Design review of a minibinder against a Bacillales TFIIB-type zinc ribbon-containing protein

The starting design is a 71-residue minibinder that lays two helices across a helix and neighbouring strands of its target, a TFIIB-type zinc ribbon-containing protein from Bacillales. Every structure and effect here is computed, with nothing measured in a lab.

Target sequence: MASIMYAIQCPSCGRSAYVDDYYKTDEKYIFCGVCGYYSTKTIEKYTENSFKYKEEECEGHGMFVLENKDGNCKKVKLSDSLTDEQLEELMESLMEENVNQEKSYLMSFKNGEFTILFGNPPEHFQLSFEEYRKKMIAKYGAPEYGFMVPIER

Starting design: SSKREQIIAQLESLIEQVADYAGRKRARLARIIAESGGEERRRAIREFFRTRRLARNAIRIFENRIRELLQ

Folding the sequences together gives this model.
Amino acid sequence: MASIMYAIQCPSCGRSAYVDDYYKTDEKYIFCGVCGYYSTKTIEKYTENSFKYKEEECEGHGMFVLENKDGNCKKVKLSDSLTDEQLEELMESLMEENVNQEKSYLMSFKNGEFTILFGNPPEHFQLSFEEYRKKMIAKYGAPEYGFMVPIER
Amino acid sequence: SSKREQIIAQLESLIEQVADYAGRKRARLARIIAESGGEERRRAIREFFRTRRLARNAIRIFENRIRELLQ
Repeated sequence: MASIMYAIQCPSCGRSAYVDDYYKTDEKYIFCGVCGYYSTKTIEKYTENSFKYKEEECEGHGMFVLENKDGNCKKVKLSDSLTDEQLEELMESLMEENVNQEKSYLMSFKNGEFTILFGNPPEHFQLSFEEYRKKMIAKYGAPEYGFMVPIER
Repeated sequence: SSKREQIIAQLESLIEQVADYAGRKRARLARIIAESGGEERRRAIREFFRTRRLARNAIRIFENRIRELLQ
């Protein structure tokens, strides 16, 4: 089933979140690569005349992003308290030999604020959605349908 | 500053969490080492030292960042 992808304002941090919208079934996946917010609406059960949906939502707490020199990324969203699995992933990622330290970072989001614990997150992550939208329109032109903004990773 | 202190506190919390997890994992592995033999024991020994190595490296990285902030 085809989907469309577009950007919206992240409900948790106000930055840009991307949407994978399966408009024919009204299923939707929203993820903020800045703060780690996500929201999903998926079909749980088919009925004779409708769908029954399962909805999930998790507020953002920040991101750990490790990029190696080949451009491959490991991304771990943070939580209030890291699980054993997240701690193992963190330790393994920090041991990677081929780390691009200039593109790797740990950034928390708490009480409406970002804190860079180490590293250099992308500059555009500091922009509000409105500032980001203006920058993308200036760079690529207005989106064809007026409500879609190019997604940049 | 207050912002610097907040960053240090978060880094210290990460150090504590890494140390606690690695300590718990190594304690479990030490029991396996004492109670098993053969390949199971050898795998547990390798994992024990791997866990120590990973934790030491992570803690060093966070401690270095704290030292930078205190300069």

On the binder's first helix, K3, I7 and Q10 meet the target's strands, while Q17, V18 and Y21 cover target L87 and M91. On the second, L54, I61, F62 and R65 follow a hydrophobic patch that includes target M91, L94, M95 and F118. Binder R24, K25 and R50 pair with the target's acidic D84, E88 and E92. Each mutant of the binder is compared with the incumbent, the best design so far.

Where L11->E is made in the first helix, predicted affinity falls steeply. The leucine only grazes target L117, and the mutant cannot be placed reliably on the target. A charge may be costly beside this hydrophobic surface, or may disturb the binder's own packing.

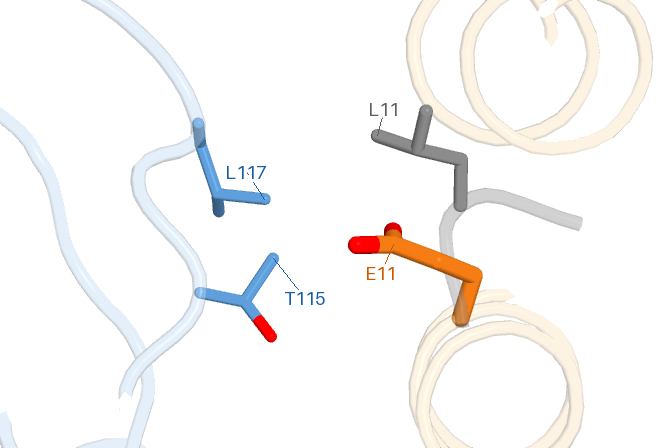
L11->E near target T115 and L117, with the old side chain gray, the new one orange and target residues blue. The close-ups each come from a single predicted structure, whose polar contacts are dashed; the description keeps to bonds found in a majority of the models.

With R50->K in the second helix, the mutant is predicted to match the incumbent, which stays. Arginine forms salt bridges with target E88 and E92, whereas lysine just brushes E92, so those bridges appear dispensable here.

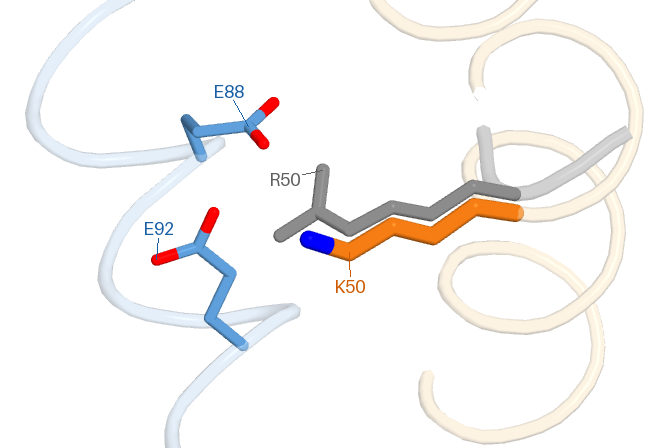
R50->K beside target E88 and E92.

The model suggests that Q17->I with R65->V leaves affinity far lower than before. Binder Q17 and R65 hydrogen-bond to the target backbone at L82 and L117 and rest against L87 and F118, respectively. Neither new side chain can form such bonds, which may explain why no dependable pose emerges, though the two effects cannot be separated.

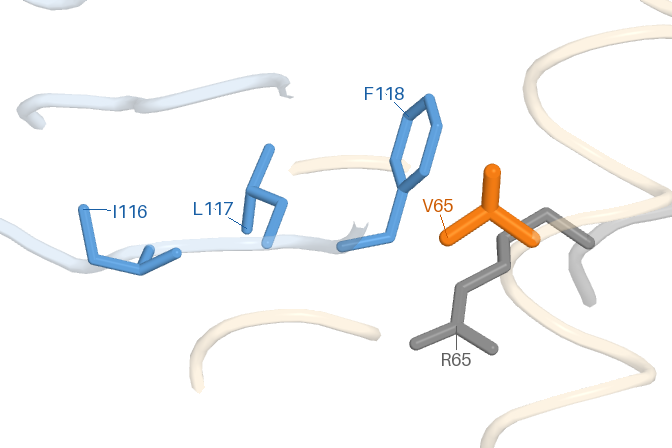
R65->V beside target I116, L117 and F118.

Owing to Q10->D and Y21->W, the modelled complex weakens. Aspartate keeps the contacts with target S108 and L117 and adds a salt bridge to K110. Tryptophan covers the same residues as tyrosine but loses the hydrogen bond to target E88. Elsewhere, binder A58 gains contact with target M91, and binder K3 loses its bond to T115. The missing tyrosine hydroxyl is a plausible but unisolated cause.

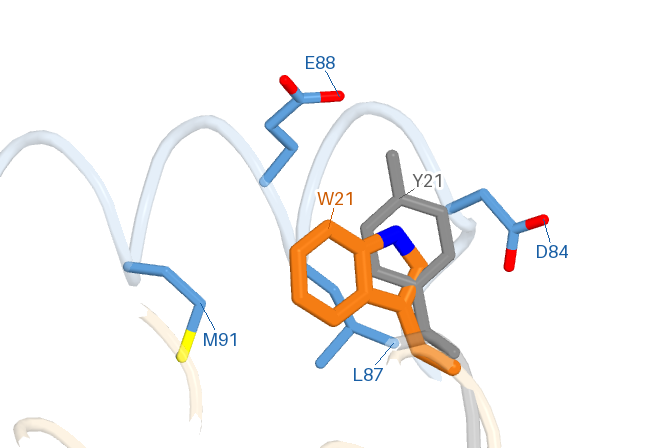
Y21->W among target D84, L87, E88 and M91.

Where Q17->E and A58->V are made, expected affinity drops. Valine fills more space against target M91, L94 and M95, but binder L54 leaves M91 and binder N57 loses its bond to the L94 backbone. Glutamate still touches target L87 but, lacking glutamine's amide donor, gives up the L82 backbone bond. Either mutation could be responsible.

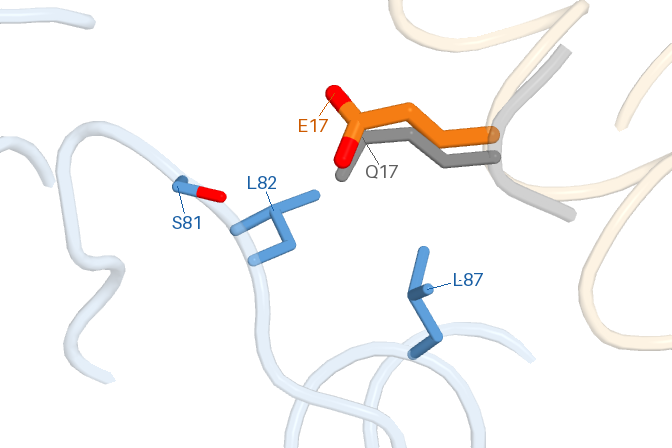
Q17->E beside target S81, L82 and L87.

Set against the incumbent, K3->R is computed to be about equivalent and is not kept. At the start of the first helix, arginine retains the bond to the target's F114 backbone but lets go of T115, suggesting that this residue's hold on T115 is not essential.

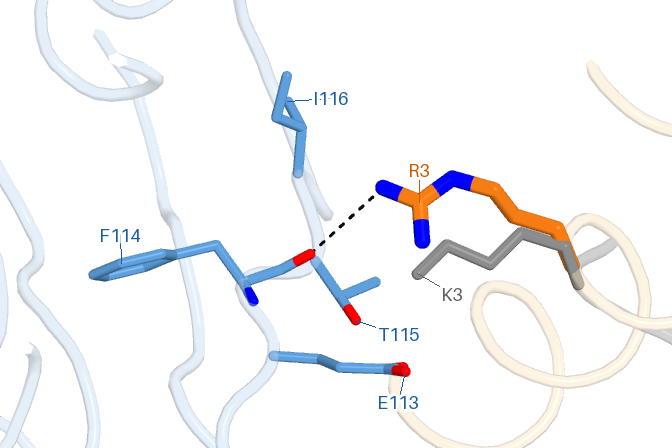
K3->R alongside target E113 to I116.

The model suggests that L14->F with R65->W lowers affinity. Phenylalanine reaches target L78 and L82, where leucine makes only glancing contacts. Tryptophan trades the target's L117 backbone and F118 for F64, while binder Q10 loses target S108 and L117. The added bulk seems to draw the binder off the strands.

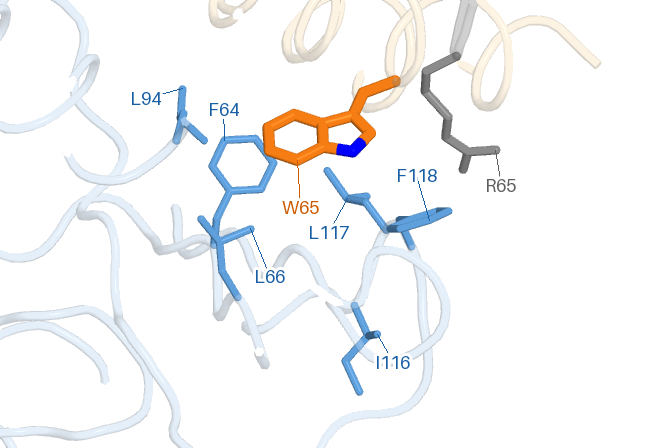
R65->W with target F64, L117 and F118 among the residues drawn.

With L54->R and A58->V, the modelled complex stays about as strong as before, and the incumbent stands. Arginine keeps target M91, loses M95 and forms a salt bridge with E92, while valine settles against M91 and L94. Binder R60 gains a bridge to target E96 as binder R50 loses one to E88. Gains and losses may cancel.

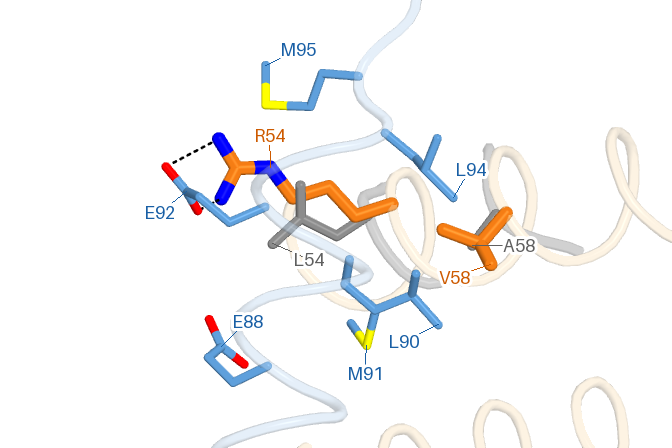
L54->R and A58->V facing target M91, E92, L94 and M95.

Where E47->M is made in the second helix, predicted affinity is preserved, and the mutation is not adopted. It removes a negative charge close to target E88, but binder R50 also loses its bridges to target E88 and E92, perhaps offsetting the relief.

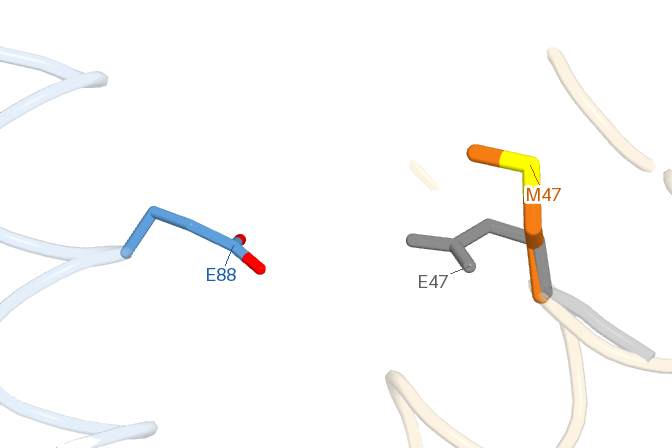
E47->M near target E88.

The mutant carrying K25->E and S36->A is predicted to outdo the incumbent and replaces it. Binder position 25 gives up a salt bridge with target E88, and loop position 36 has no lasting target contact before or after. Binder E47 no longer sits near E88 in this structure, which may ease repulsion, but the contacts do not clearly explain the gain or assign it to either mutation.

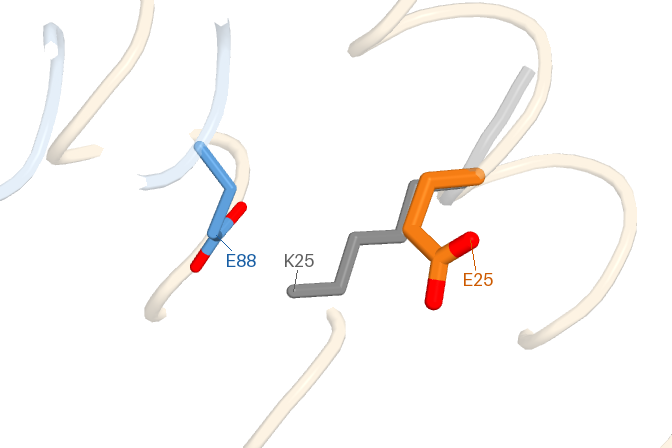
K25->E near target E88.

The model suggests that Y21->H with R50->H leaves affinity much lower, with no trustworthy pose. Histidine is probably too small to replace tyrosine across target D84, L87, E88 and M91, and too short and weakly charged to replace arginine at E88 and E92. The earlier tolerance of R50->K points tentatively to position 21.

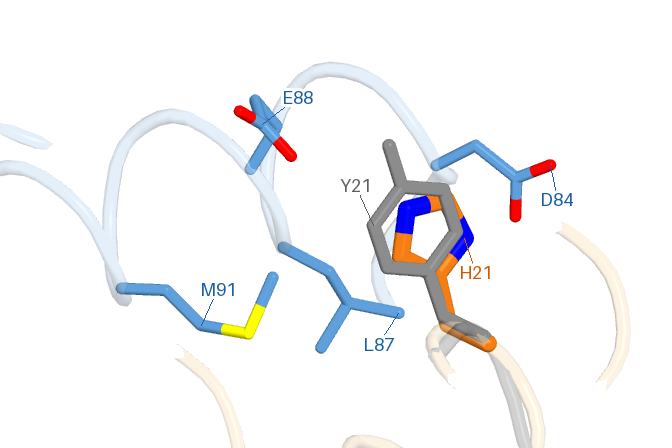
Y21->H laid onto the earlier design's pose, with target D84, L87, E88 and M91.

Owing to V18->W and Y21->V, the predicted complex weakens sharply and its arrangement becomes uncertain. Both original residues lie against target M91. Tryptophan may crowd that spot, while valine lacks the ring and hydroxyl that tyrosine presents to the target helix.

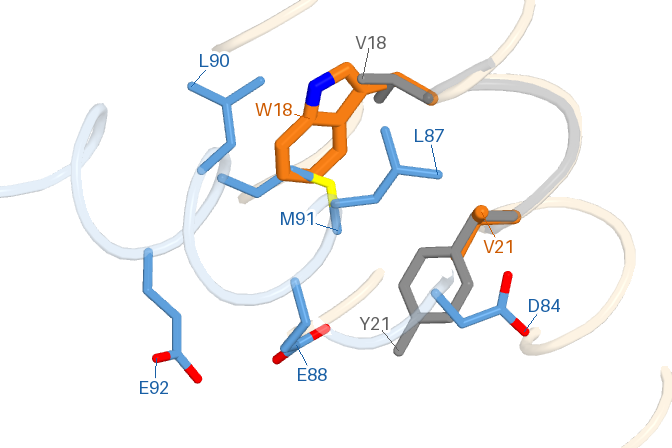
V18->W and Y21->V laid onto the earlier design's pose, near target L87, E88 and M91.

Where Q10->E is made, predicted affinity climbs, and this mutant becomes the incumbent. Glutamate keeps the hydrogen bond to target S108 and the contact with L117, and adds a salt bridge to K110. Binder K3 and Q6 also gain contacts with target T115. A complementary charge at unchanged length is the likely benefit. Aspartate makes the same bridge in the earlier mutant, where Y21->W may mask its value.

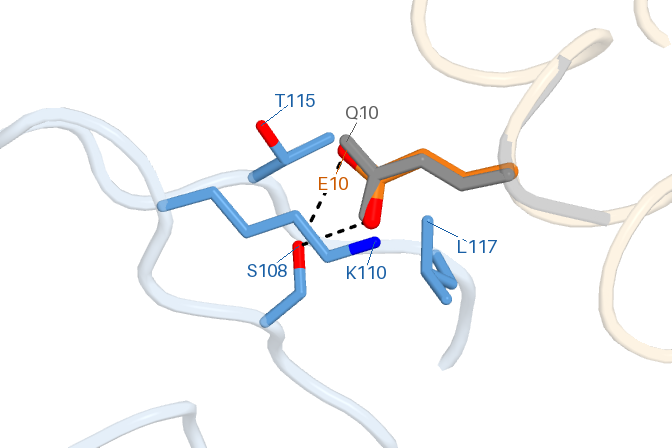
Q10->E among target S108, K110, T115 and L117.

Compared with the incumbent, I61->Q is computed to be far worse. Isoleucine sits against target L94, and with glutamine no convincing pose is found. A polar amide presumably suits this hydrophobic patch poorly.

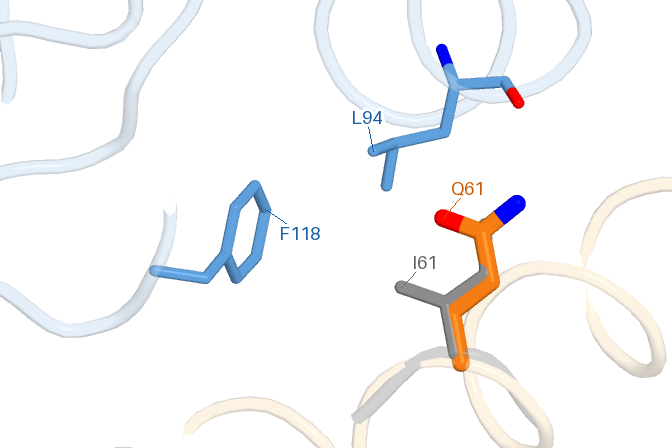
I61->Q laid onto the earlier design's pose, with target L94 and F118.

The model suggests that R50->V with A58->R leaves affinity far below the incumbent's, and the binder's placement is unresolved. Valine cannot bridge to target E88 and E92, and arginine brings a long, charged chain where alanine lightly meets target M91 and L94. Crowding at binder position 58 is a reasonable guess, but neither mutation is tested alone.

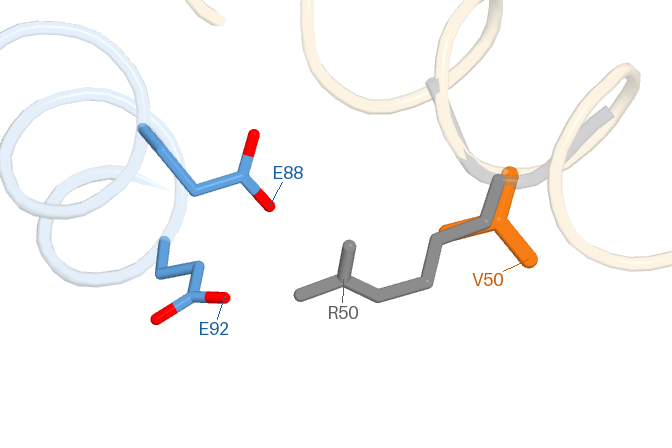
R50->V laid onto the earlier design's pose, with target E88 and E92.

Owing to G23->E, the modelled complex strengthens, and the mutation is kept. Neither residue makes steady contact with the target, and binder R50 merely loses some packing against target E92, so the contacts offer no explanation. Replacing a flexible glycine may stabilise the first helix.

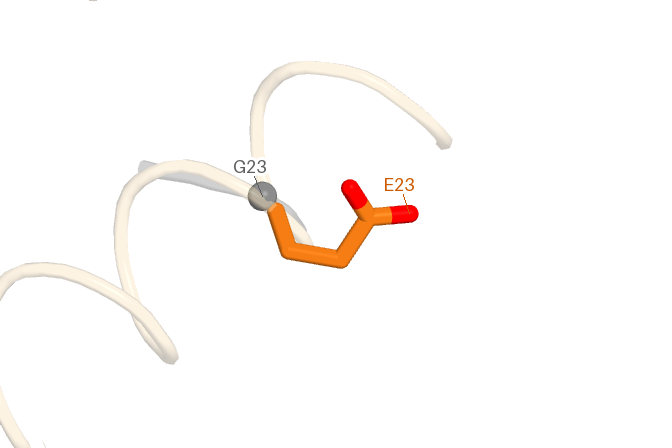
G23->E, with no target residue close enough to be drawn.

The best design carries Q10->E, G23->E, K25->E and S36->A. It is predicted to bind far better than the starting design, with a confidently modelled interface.

Final design: SSKREQIIAELESLIEQVADYAERERARLARIIAEAGGEERRRAIREFFRTRRLARNAIRIFENRIRELLQ

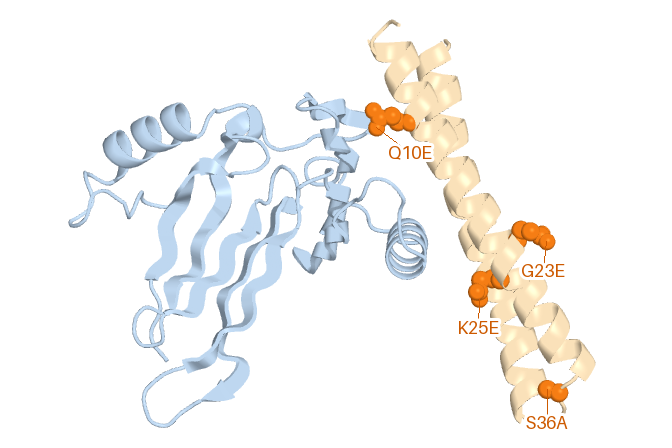
The whole final complex, with the target pale blue, the binder pale orange and side chains that differ from the start as orange spheres.

The predictions favor a binder that holds both the target's strands and its helix. On the strands, that means glutamate at binder position 10, facing target S108 and K110, with lysine or arginine at 3 and arginine at 65 bonding to the target backbone. Around the helix, they favor glutamine at 17 for the target's L82 backbone, tyrosine at 21 and compact hydrophobic side chains at 18 and 58, although the evidence for these and for 65 comes from paired mutations. Single mutations support keeping binder L11 and I61 hydrophobic and, away from the interface, having glutamate rather than glycine at 23.

Individual salt bridges to target E88 and E92 look negotiable. The predictions argue against polar or charged residues at binder positions 11 and 61 and, less certainly, against giving up bonds to the target backbone, replacing Y21, or adding large side chains at 14, 18 and 58.